# Fitting a Helical Minibinder to YjbR

This site on the YjbR protein from Actinomycetes poses a problem of mixed chemistry. Aromatic side chains project from its strands and offer nonpolar surface, but charges, amides and hydroxyls lie among them. A binder has to cover the rings without leaving those polar groups deprived of both water and a partner.

Target sequence: MAARGTSAQQGTSAQRSTSAQRKTSTQGGVSTQRGRKTRRTGVTGEEFFAIVGALPEVTRSEASTYSSFGVVGRKFGYHWPRTQTVGLKQTLSEQLALVAERPEVFEVQFTAGGFGWVVVDLAGIDHDELAELVFEAWRLTAPEDLVAAAPDPASGRG

Starting binder, 63 residues: MDEEEELFFRRFRRLSPDLNPSIRRQLYKIYRRKRKDGFSAEDIFNVVVDMMESMDGFKFFKR

Computed backbone of the complex, before any changes:
Amino acid sequence: MAARGTSAQQGTSAQRSTSAQRKTSTQGGVSTQRGRKTRRTGVTGEEFFAIVGALPEVTRSEASTYSSFGVVGRKFGYHWPRTQTVGLKQTLSEQLALVAERPEVFEVQFTAGGFGWVVVDLAGIDHDELAELVFEAWRLTAPEDLVAAAPDPASGRG
Amino acid sequence: MDEEEELFFRRFRRLSPDLNPSIRRQLYKIYRRKRKDGFSAEDIFNVVVDMMESMDGFKFFKR
């Protein structure tokens, strides 16, 4: 019989309420630069939900620490609030291109066959770019007849 | 050596006994990354199963 106690006193690793993250924002000078809102950084989880929810037949499922999104019984996306990231199904070539262009925003999560899941850092991506990636993830996953009936967000320009 | 990690992969082997080594290495990477981020092994397992079922190259024992 094992004699070592399974002393589970996770000790006093108590959760000291240390979630008070000190943020010191220093604004020097008197000139407030009202930058244009066209910056290409940052999408909130709620903005992501709005993008995904606009697609035909999307279903949202909630787990304790993430949300998942599918179409007609197959998943194409995830939202990870703890890390402010999303996971999206993409073609292999798109996965490779995204990661090569901006590895601090995109990370390979999983690659098989002609597909690759990409983890996207929401803090580093532009809203319209995320919307394109979300549409692609949905398109790759939805039944062909549903895709053919859907409005084309890219308008089809050559 | 981690019992939760070993259980995670054992459950996966039961669902898909013929995972090639490349897929197994990727699952290990996903598991380790998400565990560092504080996600439970159960949540990771469920997401990975869904991810793989969404791709045409995987067939799990589901009825």
């Amino acid at each position: 019989m094992a004699a070592r106690g399974t002393s589970a006193q996770q000790g006093t690793s108590a959760q000291r309420s240390t979630s008070a993250q000190r943020k010191t924002s220093t604004q020097g000078g008197v000139s407030t630069q009202r930058g244009r809102k066209t910056r290409r950084t940052g999408v909130t989880g709620e903005e992501f939900f709005a993008i995904v929810g606009a697609l035909p037949e999307v279903t949202r499922s909630e787990a304790s620490t993430y949300s998942s999104f599918g179409v007609v019984g197959r998943k194409f996306g995830y939202h990870w609030p703890r890390t402010q990231t999303v996971g999206l199904k993409q073609t292999l070539s798109e996965q490779l291109a995204l990661v090569a262009e901006r590895p601090e925003v995109f990370e390979v999560q999983f690659t098989a066959g002609g597909f690759g899941w990409v983890v996207v850092d929401l803090a580093g991506i532009d809203h319209d770019e995320l919307a394109e990636l979300v549409f692609e993830a949905w398109r790759l996953t939805a039944p062909e007849d549903l895709v053919a009936a859907a409005p084309d967000p890219a308008s089809g320009r050559g | 050596m981690d019992e939760e990690e070993e259980l995670f992969f054992r459950r996966f082997r039961r669902l898909s006994p013929d995972l090639n080594p490349s897929i197994r290495r990727q699952l290990y990477k996903i598991y380790r990354r998400k565990r560092k981020d504080g996600f439970s092994a159960e949540d990771i397992f469920n997401v990975v199963v869904d991810m793989m079922e969404s791709m045409d190259g995987f067939k799990f024992f589901k009825r």

All structures and binding effects described here are computed predictions, not measurements.

The binder meets the target mainly through helices 2 and 3 and the loop between them. Each step edits the best design so far, and its edits are carried forward only if predicted binding improves.

## The two contact helices

Step 1 edits helix 2 of the binder, with K to I at position 34 and D to L at position 37. K34 rests against target W80, and D37 against target T83. The variant should bind far less tightly than the starting design. I34 leaves W80 and only grazes target Q109, while L37 keeps T83 and adds a backbone hydrogen bond to target R82. Losing the tryptophan contact may matter, but neither edit is tested alone.

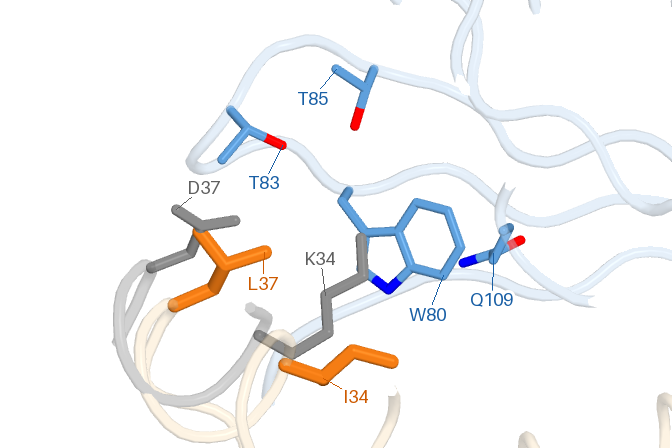
K to I at position 34 and D to L at position 37, with old side chains gray, new ones orange, and target W80, T83, T85 and Q109 blue. Dashes in these pictures mark polar contacts in a single prediction; the discussion ignores those that don't recur across predictions.

Step 2 edits helix 3, with D to L at position 43 and S to D at position 54. D43 hydrogen-bonds to target S64 and T65 and touches Y66, while S54 hydrogen-bonds to target R74, K75 and K89. Compared with the starting design, the pair produces far looser predicted binding. No reliable bound arrangement emerges, perhaps because polar attachments at both ends of the helix are disturbed together.

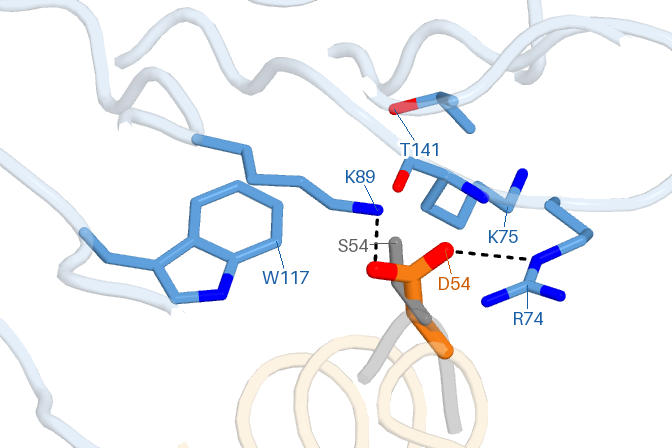
S to D at position 54, among target R74, K75, K89, W117 and T141.

Step 3 is I to L at position 30, where helix 2 lies against target Q109 and F110. Against the best design so far, the variant ties on predicted affinity. L30 keeps both partners, which suggests that either branched aliphatic shape fits here.

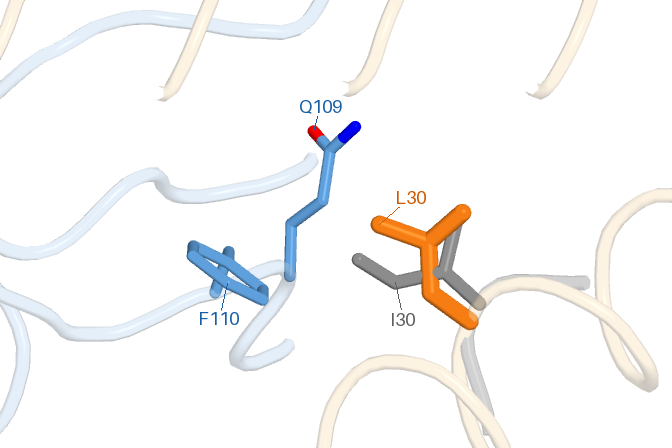
I to L at position 30, beside target Q109 and F110.

Step 4 is Q to G at position 26, one turn earlier. Q26 contacts target F110 and T111 and hydrogen-bonds to the T111 backbone. The variant should bind about as well as the best design so far. G26 merely brushes F110, and binder I23 loses its contact with that ring, so these interactions seem to add little net stability.

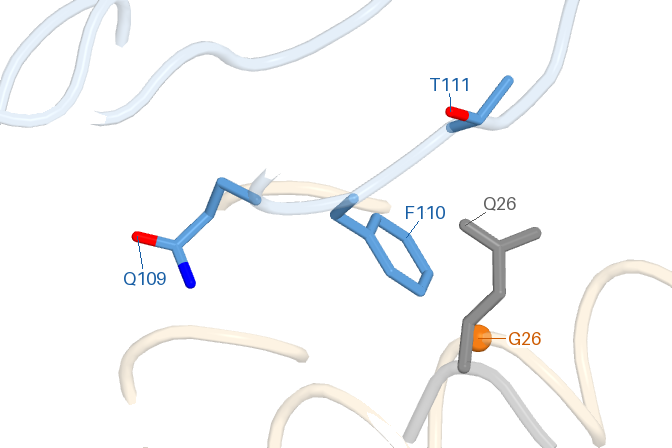
Q to G at position 26, near target Q109, F110 and T111.

Step 5 combines Q to K at position 26 with I to Y at position 30, replacing residues that together cover target Q109, F110 and T111. Compared with the best design so far, these edits produce looser modelled binding. K26 scarcely reaches T111, and Y30 retains only Q109. Withdrawing both positions from F110 may cost more than withdrawing one.

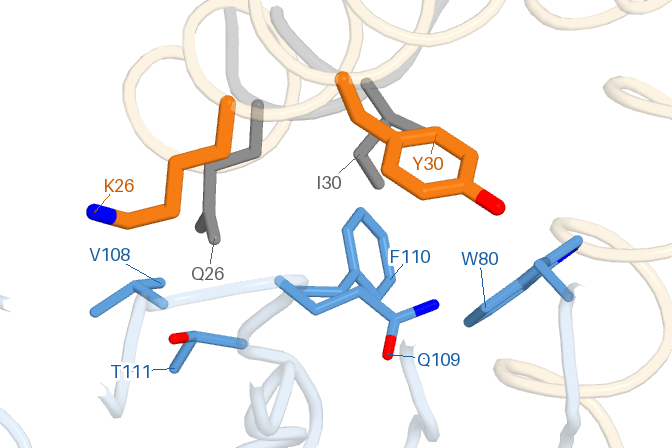
Q to K at position 26 and I to Y at position 30, with target W80 and V108 through T111.

## The connecting loop and helix 2

Step 6 is F to S at position 39, in the loop between the contact helices. F39 lies against target T65, W80 and R82. Against the best design so far, the variant ties on computed affinity. S39 only skims T65 and W80, while binder D43 gains a hydrogen bond to the T65 backbone. The large ring appears dispensable.

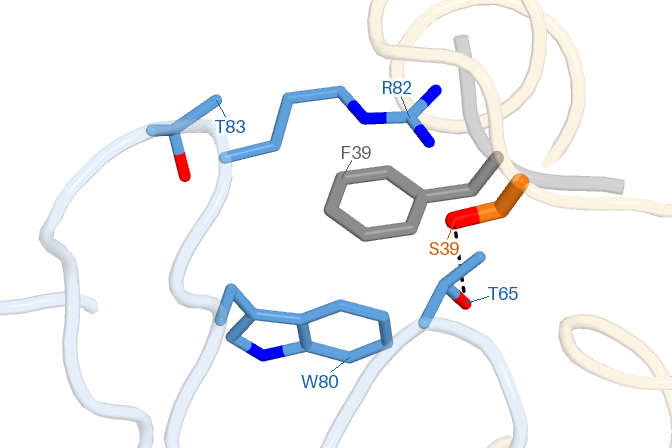
F to S at position 39, facing target T65, W80, R82 and T83.

Step 7 is K to R at position 34, where the lysine leans on target W80. The variant should bind about as tightly as the best design so far. R34 preserves the contact, probably because arginine also offers a long hydrocarbon stem with a positive tip.

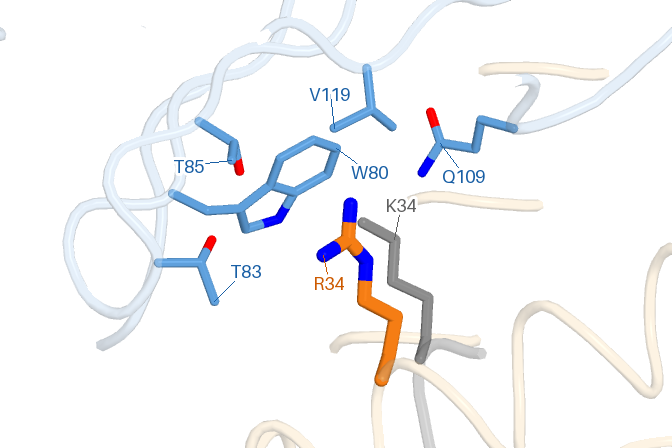
K to R at position 34, with target W80, T83, Q109 and V119.

Step 8 is F to N at position 39, again replacing the ring that touches target T65, W80 and R82. Compared with the best design so far, the edit produces tighter predicted binding, and it is carried forward. N39 hydrogen-bonds to T65 while staying against W80. Asparagine seems to supply both the polarity that phenylalanine lacks and the reach that serine lacks.

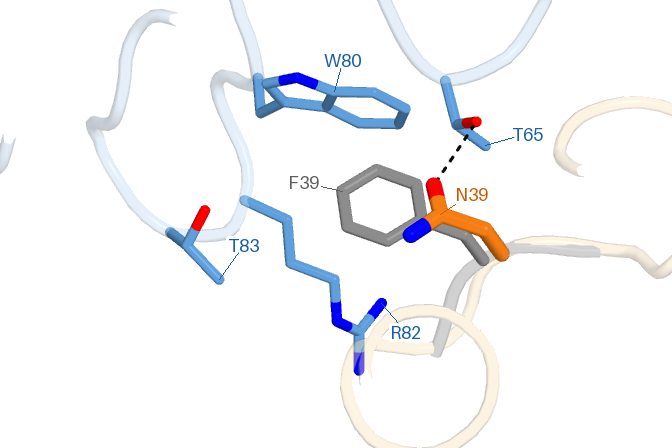
F to N at position 39, facing target T65, W80, R82 and T83.

Step 9 is Q to F at position 26, whose glutamine touches target F110 and T111 and bonds to the T111 backbone. Against the best design so far, now carrying N39, the variant loses on predicted affinity. F26 contacts target V108, F110 and T111 but makes no hydrogen bond. Because glycine gives up the same bond without penalty, the ring's bulk is the likelier cause.

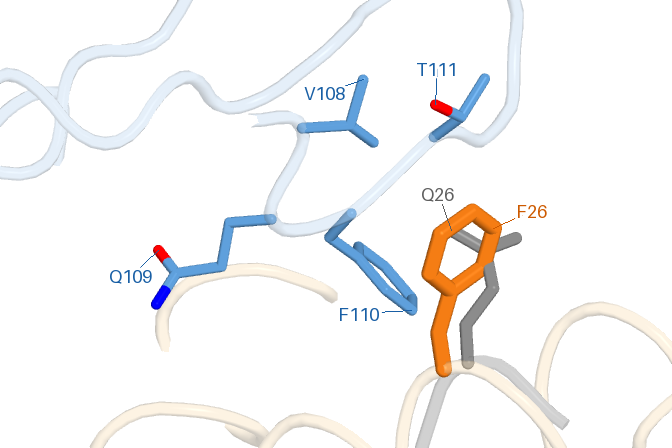
Q to F at position 26, alongside target V108 through T111.

## Helix 3 and its neighbours at the aromatic surface

Step 10 pairs D to P at position 50 with S to T at position 54. D50 rests on target K75, and S54 hydrogen-bonds to target R74, K75 and K89. The variant should bind far less tightly than the best design so far, and it cannot be placed on the target with confidence. Proline may break the helix, and threonine's extra methyl may crowd the polar site, but their effects cannot be separated.

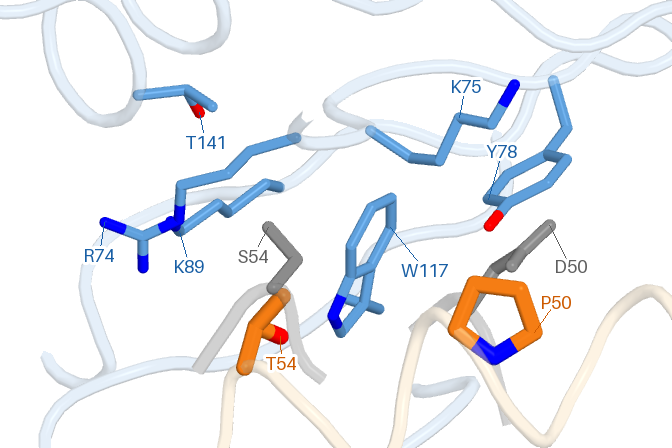
D to P at position 50 and S to T at position 54, laid onto the earlier design's pose near target R74, K75, Y78 and K89.

Step 11 is M to Q at position 51, in helix 3, where methionine sits among target Y78, Q109, F110 and W117. Compared with the best design so far, the edit produces tighter computed binding, and it is kept alongside N39. Q51 retains the aromatic contacts and hydrogen-bonds to Q109. Glutamine is about as long as methionine, so it probably fills the same space while satisfying a polar group among the rings.

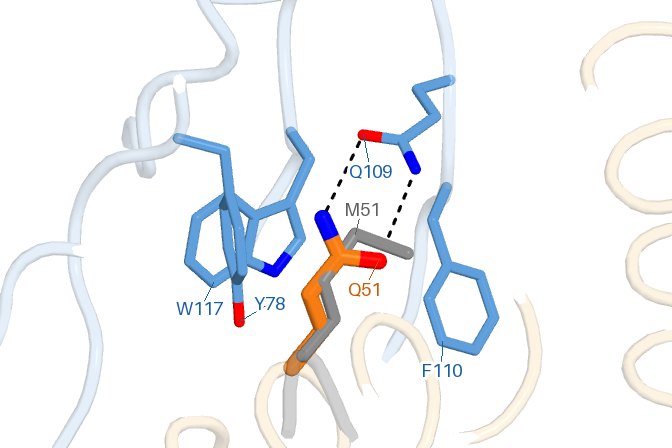
M to Q at position 51, among target Y78, Q109, F110 and W117.

Step 12 combines Q to T at position 26 with D to M at position 43. Q26 meets target F110 and T111, while D43 hydrogen-bonds to target T65 and touches Y66. Against the best design so far, the variant loses heavily on predicted affinity. T26 keeps only F110, and M43 lies against target A63 and Y66 without hydrogen bonds. Since position 26 tolerates glycine, the lost polar contacts at 43 are the stronger suspect, though this is not isolated.

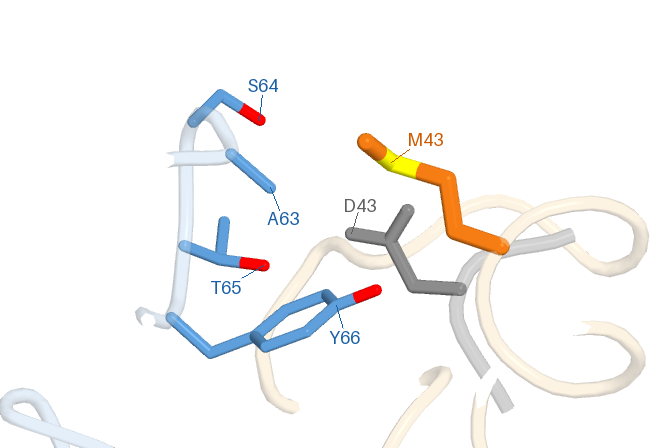
D to M at position 43, beside target A63, S64, T65 and Y66.

Step 13 is K to L at position 34, the helix 2 contact with target W80. The variant should bind about as well as the best design so far. L34 stays against the tryptophan. Together with the arginine result, this suggests that hydrocarbon contact matters more here than charge.

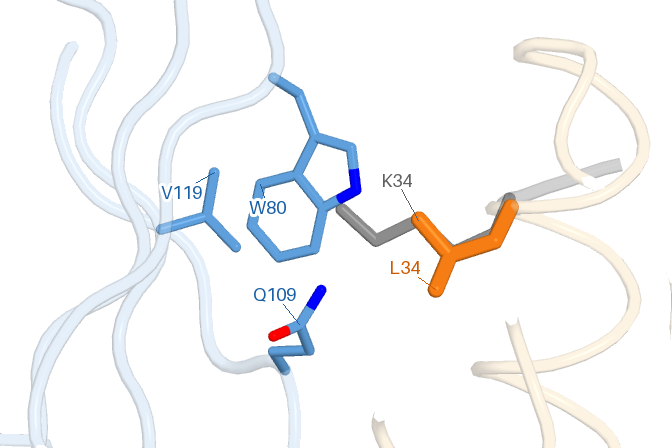
K to L at position 34, with target W80, Q109 and V119.

Step 14 is Q to K at position 51, where glutamine bonds to target Q109 amid Y78, F110 and W117. Compared with the best design so far, the edit produces far looser predicted binding. There is no dependable model of the complex from which to read contacts. A plausible cause is the cost of stripping water from a positive charge in this largely aromatic pocket.

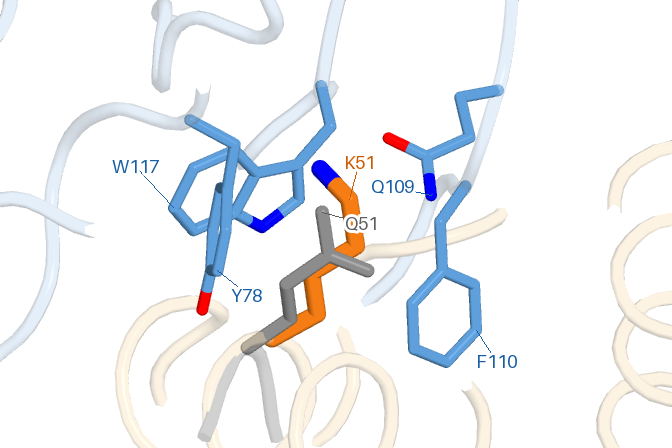
Q to K at position 51, laid onto the earlier design's pose among target Y78, Q109, F110 and W117.

## The ends of helix 3 and the periphery

Step 15 is D to E at position 43, whose aspartate hydrogen-bonds to target T65 and touches Y66. Against the best design so far, the variant ties on modelled affinity. E43 bonds to the side chains and backbone of target S64 and T65 and keeps Y66. The carboxylate appears to serve at either length, with greater flexibility perhaps offsetting the added bonds.

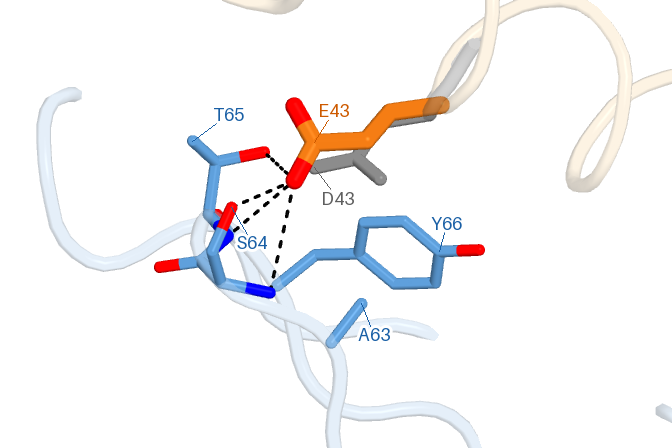
D to E at position 43, beside target A63, S64, T65 and Y66.

Step 16 is N to S at position 46, a helix 3 residue in only glancing contact with target Y66. The variant should bind about as tightly as the best design so far. S46 is just as marginal, so this position probably contributes little with either side chain.

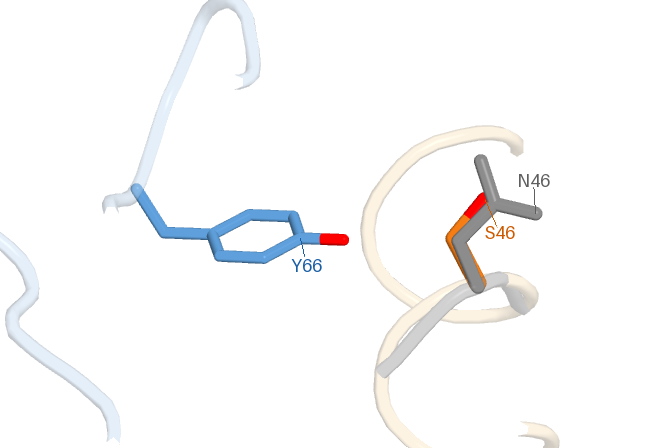
N to S at position 46, near target Y66.

Step 17 is M to I at position 55, where the end of helix 3 nestles against target F110, A112, F115 and W117. Compared with the best design so far, the edit produces looser predicted binding. I55 keeps A112 and F115 but loses F110 and W117. The shorter, branched side chain apparently cannot span the pocket as methionine does.

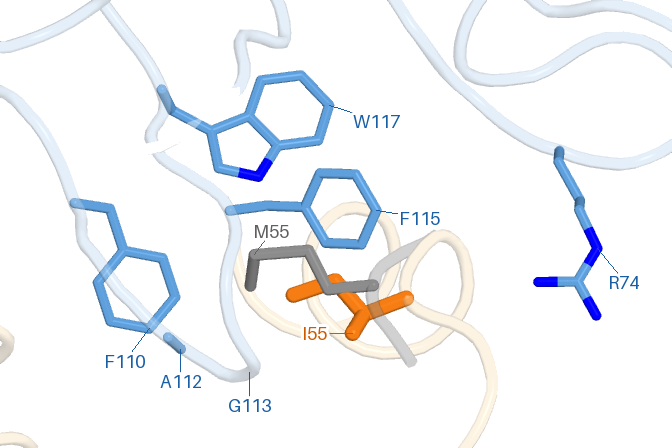
M to I at position 55, among target F110, A112, F115 and W117.

Step 18 joins D to A at position 37 with M to R at position 55. D37 touches target T83, and M55 occupies the pocket just described. Against the best design so far, the variant loses on computed affinity. A37 hardly reaches target R82 and T83. R55 contacts target G113 and F115, bonding to the G113 backbone, and binder S54 loses hydrogen bonds to target K75 and K89. Poorer pocket filling and a disturbed neighbour could explain the loss, although A37 may contribute.

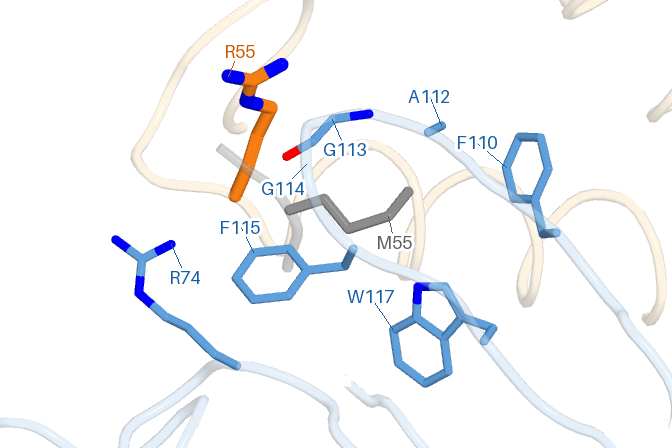
M to R at position 55, with target F110, A112, G113, F115 and W117.

Step 19 combines R to L at position 24 with D to G at position 56. R24, in helix 2, has no persistent target contact, while D56, just beyond helix 3, forms a salt bridge with target R74. The variant should bind more tightly than the best design so far, and both edits are kept. Neither new residue holds a contact with the target, and binder F61 replaces F58 against target A112. These contacts do not explain the gain, and neither edit can be credited alone.

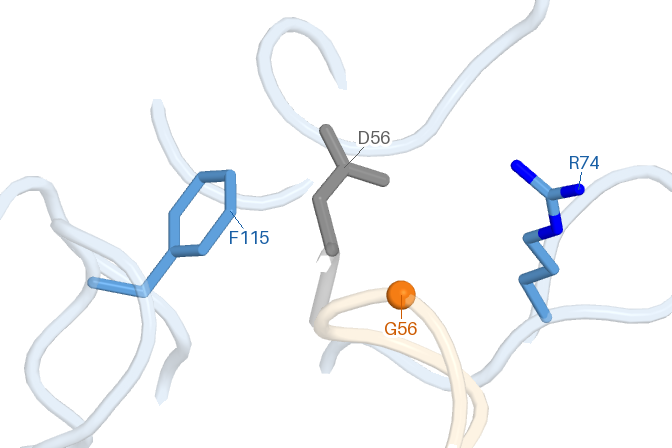
D to G at position 56, near target R74 and F115.

## The whole interface

The best design overall carries R to L at position 24, F to N at position 39, M to Q at position 51 and D to G at position 56. It is predicted to bind far more tightly than the starting design, and its interface is modelled with confidence.

Final binder: MDEEEELFFRRFRRLSPDLNPSILRQLYKIYRRKRKDGNSAEDIFNVVVDQMESMGGFKFFKR

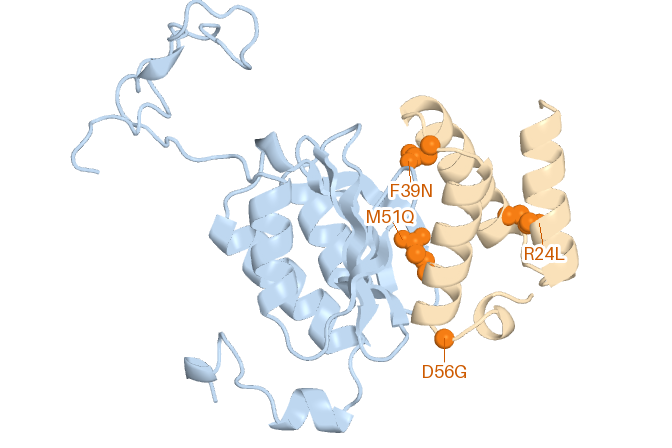
The final complex, with the target pale blue, the binder pale orange, and side chains that differ from the start shown as orange spheres.

The predictions favor a binder whose helix 3 covers the target's aromatic surface while pairing with its polar groups. At binder position 51 they favor a neutral amide that fits among target Y78, F110 and W117 and bonds to Q109. At 55 they favor methionine's long, flexible, nonpolar chain. Around this core, the preferred binder has asparagine at 39 for target T65, a carboxylate at 43 for target S64 and T65, and serine at 54 for target K75 and K89. The case for keeping the last two rests on losses in paired edits.

On helix 2, the predictions accept isoleucine or leucine at 30, against target F110, and lysine, arginine or leucine at 34, against target W80. They disfavor a bulky ring at 26, a positive charge at 51 and a shorter, branched chain at 55. Less directly, they also argue against nonpolar residues at 43, arginine at 55 and proline within helix 3.